Side-chain substitutions in a minibinder against a peptidase M15A domain

The site on this peptidase M15A C-terminal domain-containing protein poses a problem of mixed chemistry. Much of it is loop, with small nonpolar side chains set among tyrosines and charged groups. A binder has to cover the nonpolar patches while leaving nearby polar atoms a partner or access to water. The starting binder has 68 residues and meets this surface with two helices.

Target sequence: MAMLSAHFSESEFACKHCGELPAYGISSALLTGLERLRARLGRPINITSGYRCPVHNAAVGGVSNSQHVAGTAADIYVDGVSTRELARICKQIFDGVGTYVSQGFVHVDMRAGGSVPGYYLWEG

Starting binder: MSEKEKEEMKRILRRIIRILEKIKMALHLYYHLNKKSMSEKEKEEMKRKMKMNLNAYQRIQVRLKALD

Co-folded model of the target and the binder:
Amino acid sequence: MAMLSAHFSESEFACKHCGELPAYGISSALLTGLERLRARLGRPINITSGYRCPVHNAAVGGVSNSQHVAGTAADIYVDGVSTRELARICKQIFDGVGTYVSQGFVHVDMRAGGSVPGYYLWEG
Amino acid sequence: MSEKEKEEMKRILRRIIRILEKIKMALHLYYHLNKKSMSEKEKEEMKRKMKMNLNAYQRIQVRLKALD
Repeated sequence: MAMLSAHFSESEFACKHCGELPAYGISSALLTGLERLRARLGRPINITSGYRCPVHNAAVGGVSNSQHVAGTAADIYVDGVSTRELARICKQIFDGVGTYVSQGFVHVDMRAGGSVPGYYLWEG
Repeated sequence: MSEKEKEEMKRILRRIIRILEKIKMALHLYYHLNKKSMSEKEKEEMKRKMKMNLNAYQRIQVRLKALD
């Protein structure tokens, strides 16, 4: 099992369409942010979508500038933490935070390497 | 810098961001579709371009935030 960080493996981020990781690898800023989030919550983080290859991204209706294509994004949920509470905490860590209450997940991304936490916010 | 000058700079920086996003997607799409026929040297050059694009994108984002 190949670990990218203390608690996150390569397989958790692999594209569900092609099974690959991005050419440049998963963003180290994203991994750092996820480890920080996990430490703060004291709970495992479930990743429902990590890297999306351009073909998969187009197939699921993703925008052409998707952060999932760059390997800087993940869709997550945490058992025992509401989607809105998870998003609230993520806004302090990640550059982009999308809250998808009806689907039960939060999109997080490090589009600017973590330099502008909470700068890009939206509801899905 | 005057408020007018700040707004003009923000517009310029946002346009640069949109250009960098288009380049990002083009690089990742081209790599994805062609990597099996690329030499190792070609793959490394593409990864270098992706890194340069990401670094430029991050620098412009910091500059944009500084004008808020």

All structures and binding effects described here come from calculation, and none from experiment. Every substitution is in the binder, and each design is built on and compared with the template, the best design so far.

1. L13Y, K51L and Q61N go in together. Leu13 has no steady target contact, Lys51 lies against target Tyr24, and Gln61 packs on target Ala112 and Tyr120, hydrogen bonding to the latter. The design outperforms the start in silico and becomes the template. Asn61 keeps the same partners with a shorter side chain, while Tyr13 and Leu51 make no lasting contact here. Binder Met50 gains target Tyr24, and binder Leu64 gains target Tyr119. A closer fit along the second helix may explain the gain, but this design cannot apportion the credit.

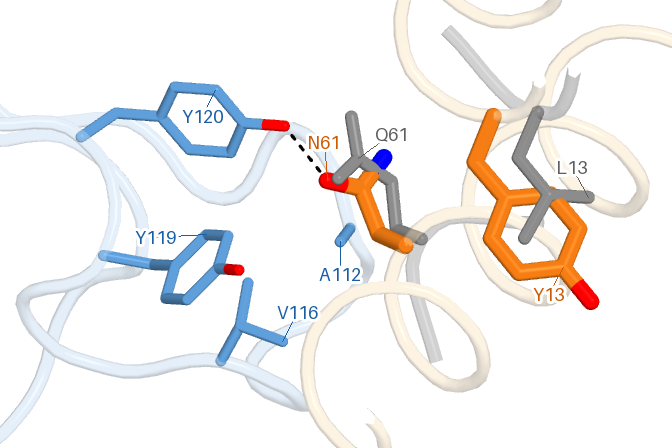
Q61N and L13Y with target Ala112, Val116, Tyr119 and Tyr120; old side chains are gray, new ones orange and target residues blue. The close-ups each come from a single predicted structure, whose polar contacts are dashed; only those that persist from model to model count as bonds in the text.

2. Y30F, K49I and R63M replace three residues that have no regular contact with the target. The ranking is about level, so the template stays. The new side chains also remain off the interface, although binder His28 picks up target Tyr24. Extra hydrophobicity seems to offer little where there is nothing on the target to cover.

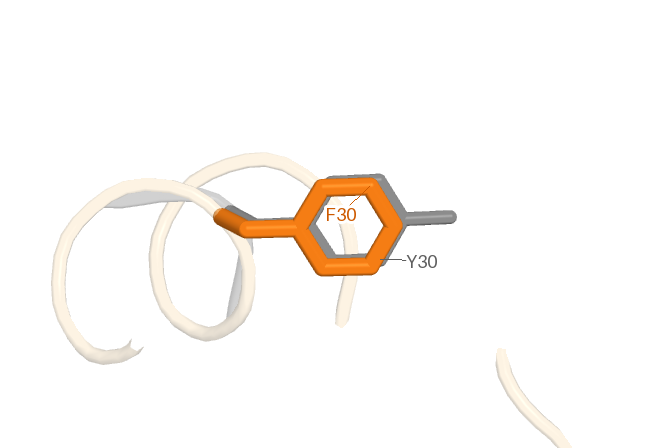
Y30F, with no target residue near enough to draw.

3. I60A trims a second-helix residue that does not engage the target. Predicted affinity is essentially unchanged, and the substitution is not kept. Ala60 is equally uninvolved, which suggests that the interface does not need bulk here.

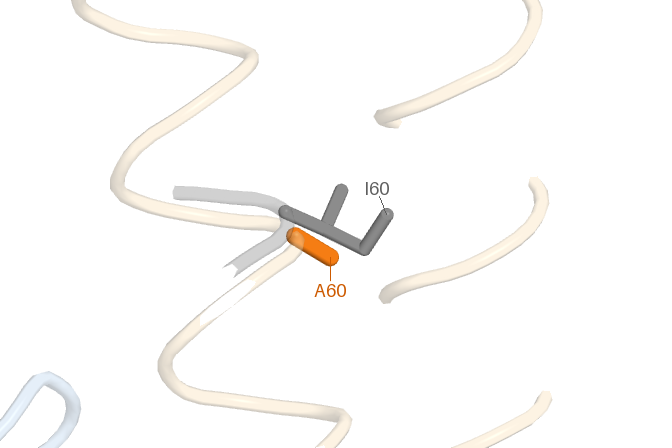
I60A, with no target residue within drawing range.

4. L29I moves the branch point of a first-helix side chain that rests on target Pro54. Predicted affinity rises, and Ile29 joins the template. It packs on the same proline, so the contacts alone do not explain the gain. Branching nearer the backbone may give a snugger fit against the rigid ring.

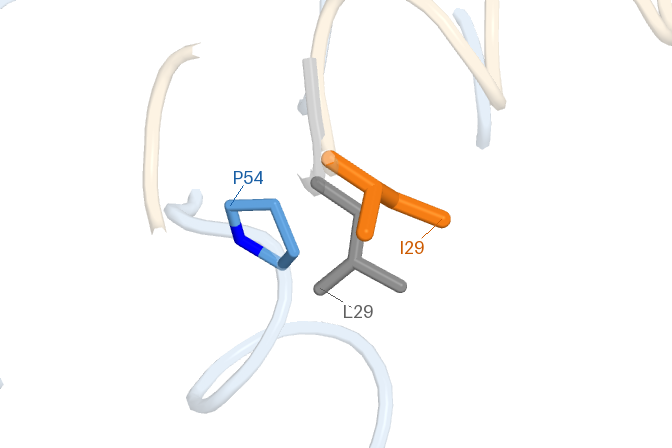
L29I beside target Pro54.

5. V62I lengthens a residue that only grazes target Ser115 and Val116. The predicted effect is neutral, and the template keeps valine. Ile62 does pack on Ser115, but a nonpolar contact with a small polar residue is probably worth little.

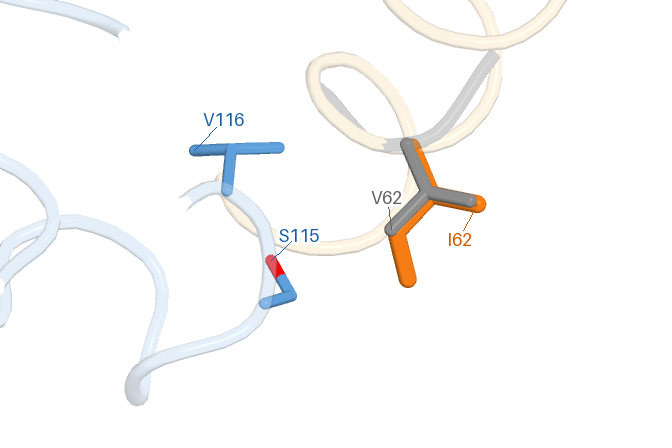
V62I with target Ser115 and Val116.

6. Q58S shortens a side chain lying against target Ala112 and Gly113. The design ranks about the same and is set aside. Ser58 still packs on Ala112 and forms a hydrogen bond to its backbone, but no longer reaches Gly113. The new bond may simply offset the lost packing.

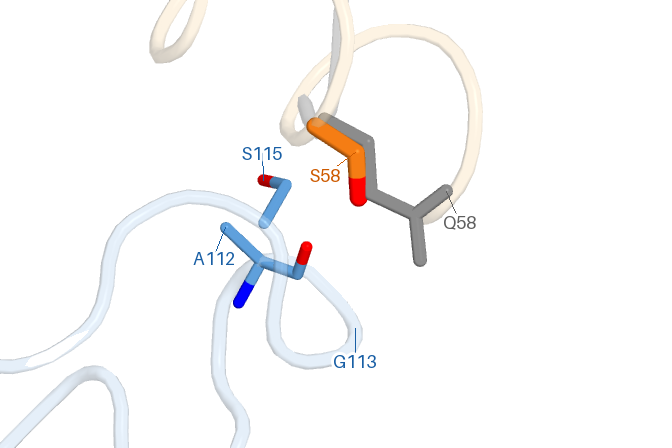
Q58S with target Ala112, Gly113 and Ser115.

7. H28P is combined with two reversions, I29L and L51K. In the template, His28 packs on target Val69 and Ala70, Ile29 on target Pro54, and Leu51 now on target Tyr24. The design ranks far lower. Pro28 retains only Val69, Leu29 stays on Pro54, and Lys51 loses its hold on Tyr24. Binder Lys24 gains target Ala70, but binder Met50 and Leu64 lose target Ala23 and Tyr119, respectively. Proline lacks the backbone NH that a helix needs and is a likely culprit, though the design also undoes the favorable L29I.

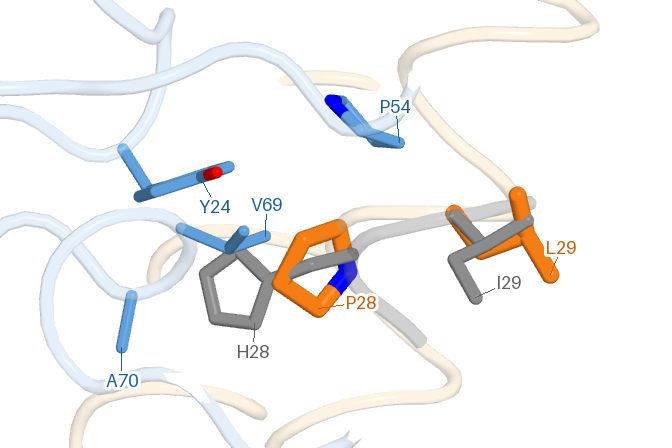
H28P and I29L with target Tyr24, Pro54, Val69 and Ala70.

8. H28A, H32F and L51K alter three interface residues. His28 sits on target Val69 and Ala70, His32 on target Cys53 and Pro54, and Leu51 on target Tyr24. The combination underperforms in silico. Ala28 merely brushes Pro54 and Val69, while Phe32 keeps the histidine's partners and adds target Val55. Lys51 packs on Tyr24 and makes a backbone hydrogen bond with it, and binder Lys24 gains Ala70. Lost packing at position 28 could outweigh these additions, but none of the three substitutions is tested alone.

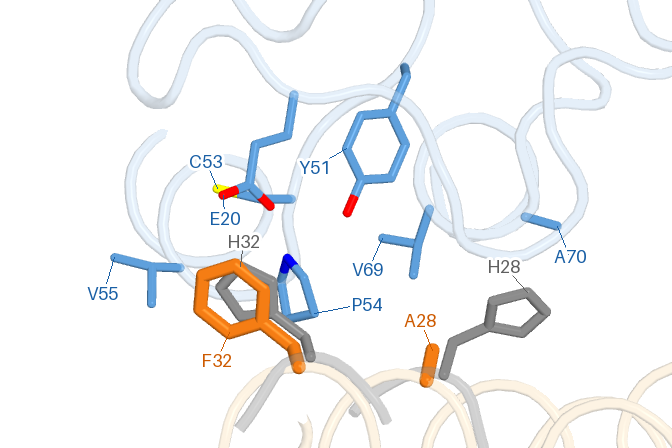
H32F and H28A with target residues including Cys53, Pro54, Val55, Val69 and Ala70.

9. L54I swaps isomers at a second-helix position that only skims target Arg111. Predicted affinity falls, and leucine stays. Ile54 packs on target Tyr24, so a new contact is no guarantee of improvement. Its branching may suit the helix or neighboring side chains less well, though the contacts give no clear cause.

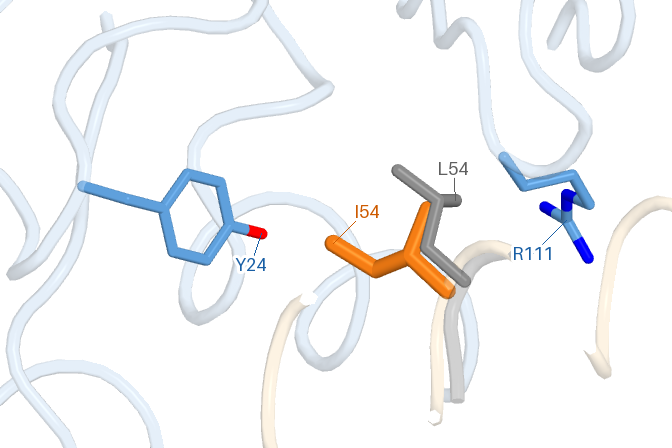
L54I with target Tyr24 and Arg111.

10. E21A removes a first-helix carboxylate at the fringe of target Arg111. The substitution is predicted to destabilize the complex and is dropped. Ala21 makes only glancing contact with target Asn65. Opposite charges attract without close packing, so the glutamate may contribute more than its light contact suggests.

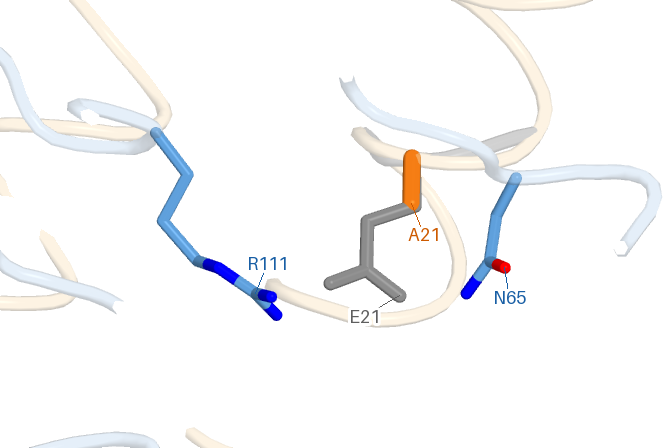
E21A with target Asn65 and Arg111.

11. N61Q restores the starting residue where Asn61 packs on target Ala112, Val116 and Tyr120 and hydrogen bonds to Tyr120. The design ranks lower. Gln61 keeps the bond but loses Val116. Binder Leu54 gains target Tyr24, while binder Lys24 loses its hydrogen bond to target Gln67 and binder Tyr57 leaves Ala112. The shorter amide apparently lets the binder seat better, which supports a role for Q61N in the first design's gain.

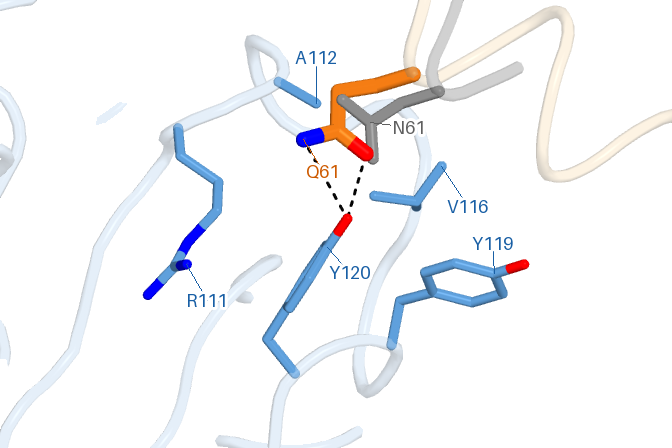
N61Q with target Arg111, Ala112, Val116, Tyr119 and Tyr120.

12. M50R puts a charge where methionine lies across target Ala23 and Tyr24. The predicted effect is strongly negative. The model no longer places the binder reliably, so no new contacts can be assigned. A flexible nonpolar side chain suits this patch, and burying a guanidinium group against it would probably be costly.

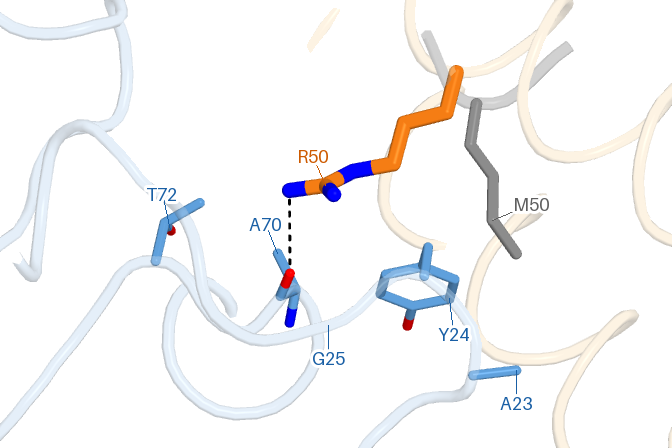
M50R with target Ala23, Tyr24, Gly25, Ala70 and Thr72.

13. Q58L, N61D and K65L change successive turns of the second helix. Gln58 touches target Ala112 and Gly113, Asn61 holds target Ala112, Val116 and Tyr120, and binder Lys65 lies on target Val116 and Tyr119. Predicted affinity falls steeply, and the binding geometry becomes uncertain. Asp61 would bring a charge into a closely packed spot, and the leucines remove polar groups, but the individual costs cannot be separated.

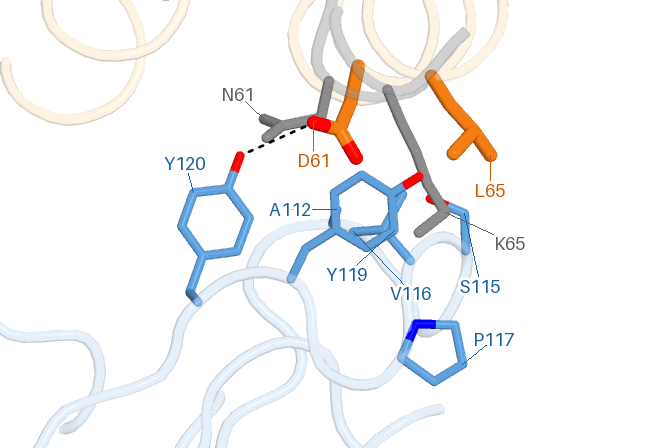
N61D and K65L with target residues including Ala112, Val116, Tyr119 and Tyr120.

14. K24R keeps the positive charge on a first-helix residue that hydrogen bonds to target Gln67. It is predicted to stabilize the complex, and this design becomes the template. Arg24 preserves the bond and also packs on target Ala70. Binder His28 gains a hydrogen bond to target Tyr24, and binder Tyr57 gains one to Gln67. In exchange, His28 leaves Ala70, binder Met50 leaves target Ala23, and Tyr57 leaves target Ala112. The broad guanidinium group seems to support a better polar network.

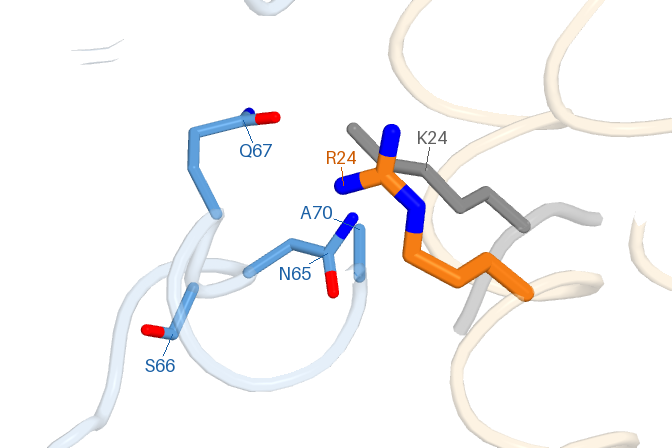
K24R with target Asn65, Ser66, Gln67 and Ala70.

15. L64V shrinks a side chain resting on target Tyr119. The ranking hardly moves, and Leu64 is retained. Val64 still reaches the ring. Binder Arg24 loses its bond to target Gln67 but packs on target Ser66, while binder Tyr57 and Asn61 add packing on target Gln67 and Arg111, respectively. These shifts appear to balance out.

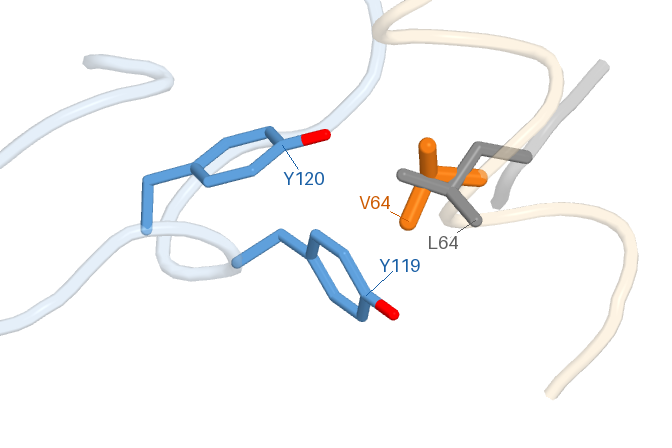
L64V with target Tyr119 and Tyr120.

16. R24D, K49I and R63L are made together. Arg24 bonds to target Gln67 and packs on target Ala70, whereas Lys49 and Arg63 have no persistent target contact. The design underperforms by a wide margin in silico, and no dependable model of the complex emerges. R24D is the likeliest cause, since aspartate is short, oppositely charged and unable to donate arginine's hydrogen bonds. The other positions tolerated nonpolar residues in design 2, though losing all three positive charges may also matter.

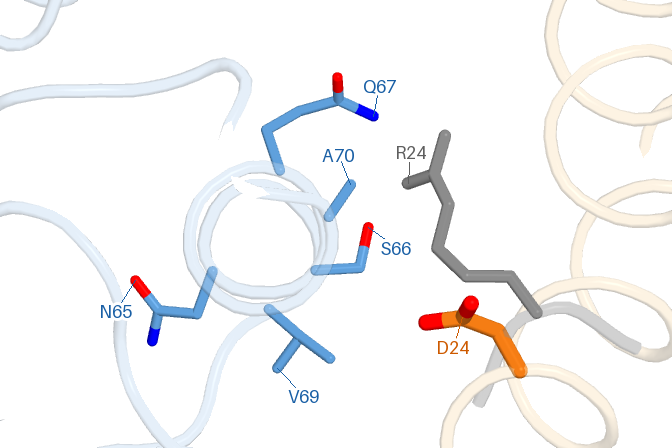
R24D with target Asn65, Ser66, Gln67, Val69 and Ala70.

The best design overall is design 14, which carries L13Y, K24R, L29I, K51L and Q61N. It ranks far higher than the start, and its interface is predicted with confidence.

Final binder: MSEKEKEEMKRIYRRIIRILEKIRMALHIYYHLNKKSMSEKEKEEMKRKMLMNLNAYQRINVRLKALD

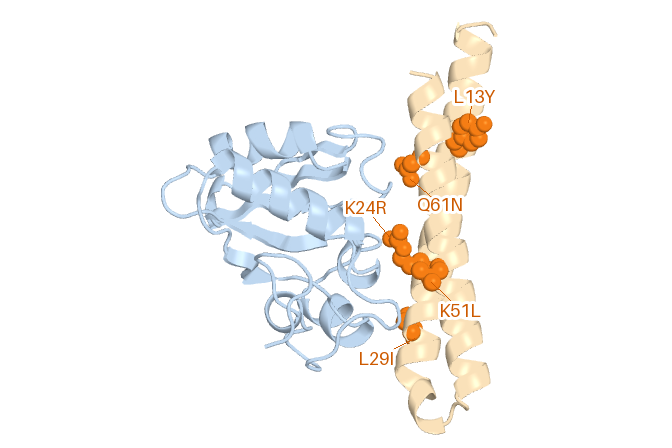
The whole final complex, with the target pale blue, the binder pale orange and side chains that differ from the start as orange spheres.

On the binder's first helix, the predictions favor arginine at position 24, reaching target Gln67 and Ala70, and isoleucine at 29 against target Pro54. Glutamate is preferred to alanine at 21. His28 spans target Tyr24 and Val69, and His32 covers target Cys18, Cys53 and Pro54, although both histidines were replaced only in combinations. Binder Met25 on target Val69, Tyr31 on target Ala23 and the Lys35 salt bridge to target Glu20 remain untested.

On the second helix, the best model places nonpolar Met50 and Leu51 against target Tyr24, with leucine preferred to isoleucine at 54. Position 61 favors a short, neutral amide that bonds to target Tyr120. Binder Tyr57 bonds to target Gln67, and binder Leu64, Lys65 and Asp68 gather around target Tyr119. The conservative or smaller replacements tried singly at 58, 60, 62 and 64 make little difference.

The predictions argue against arginine at 50 and, less directly, against proline or alanine at 28 and aspartate at 24 or 61. They show no benefit from the added hydrophobicity tried away from the interface. What they favor is a fine adjustment of length and shape at positions that already meet the target.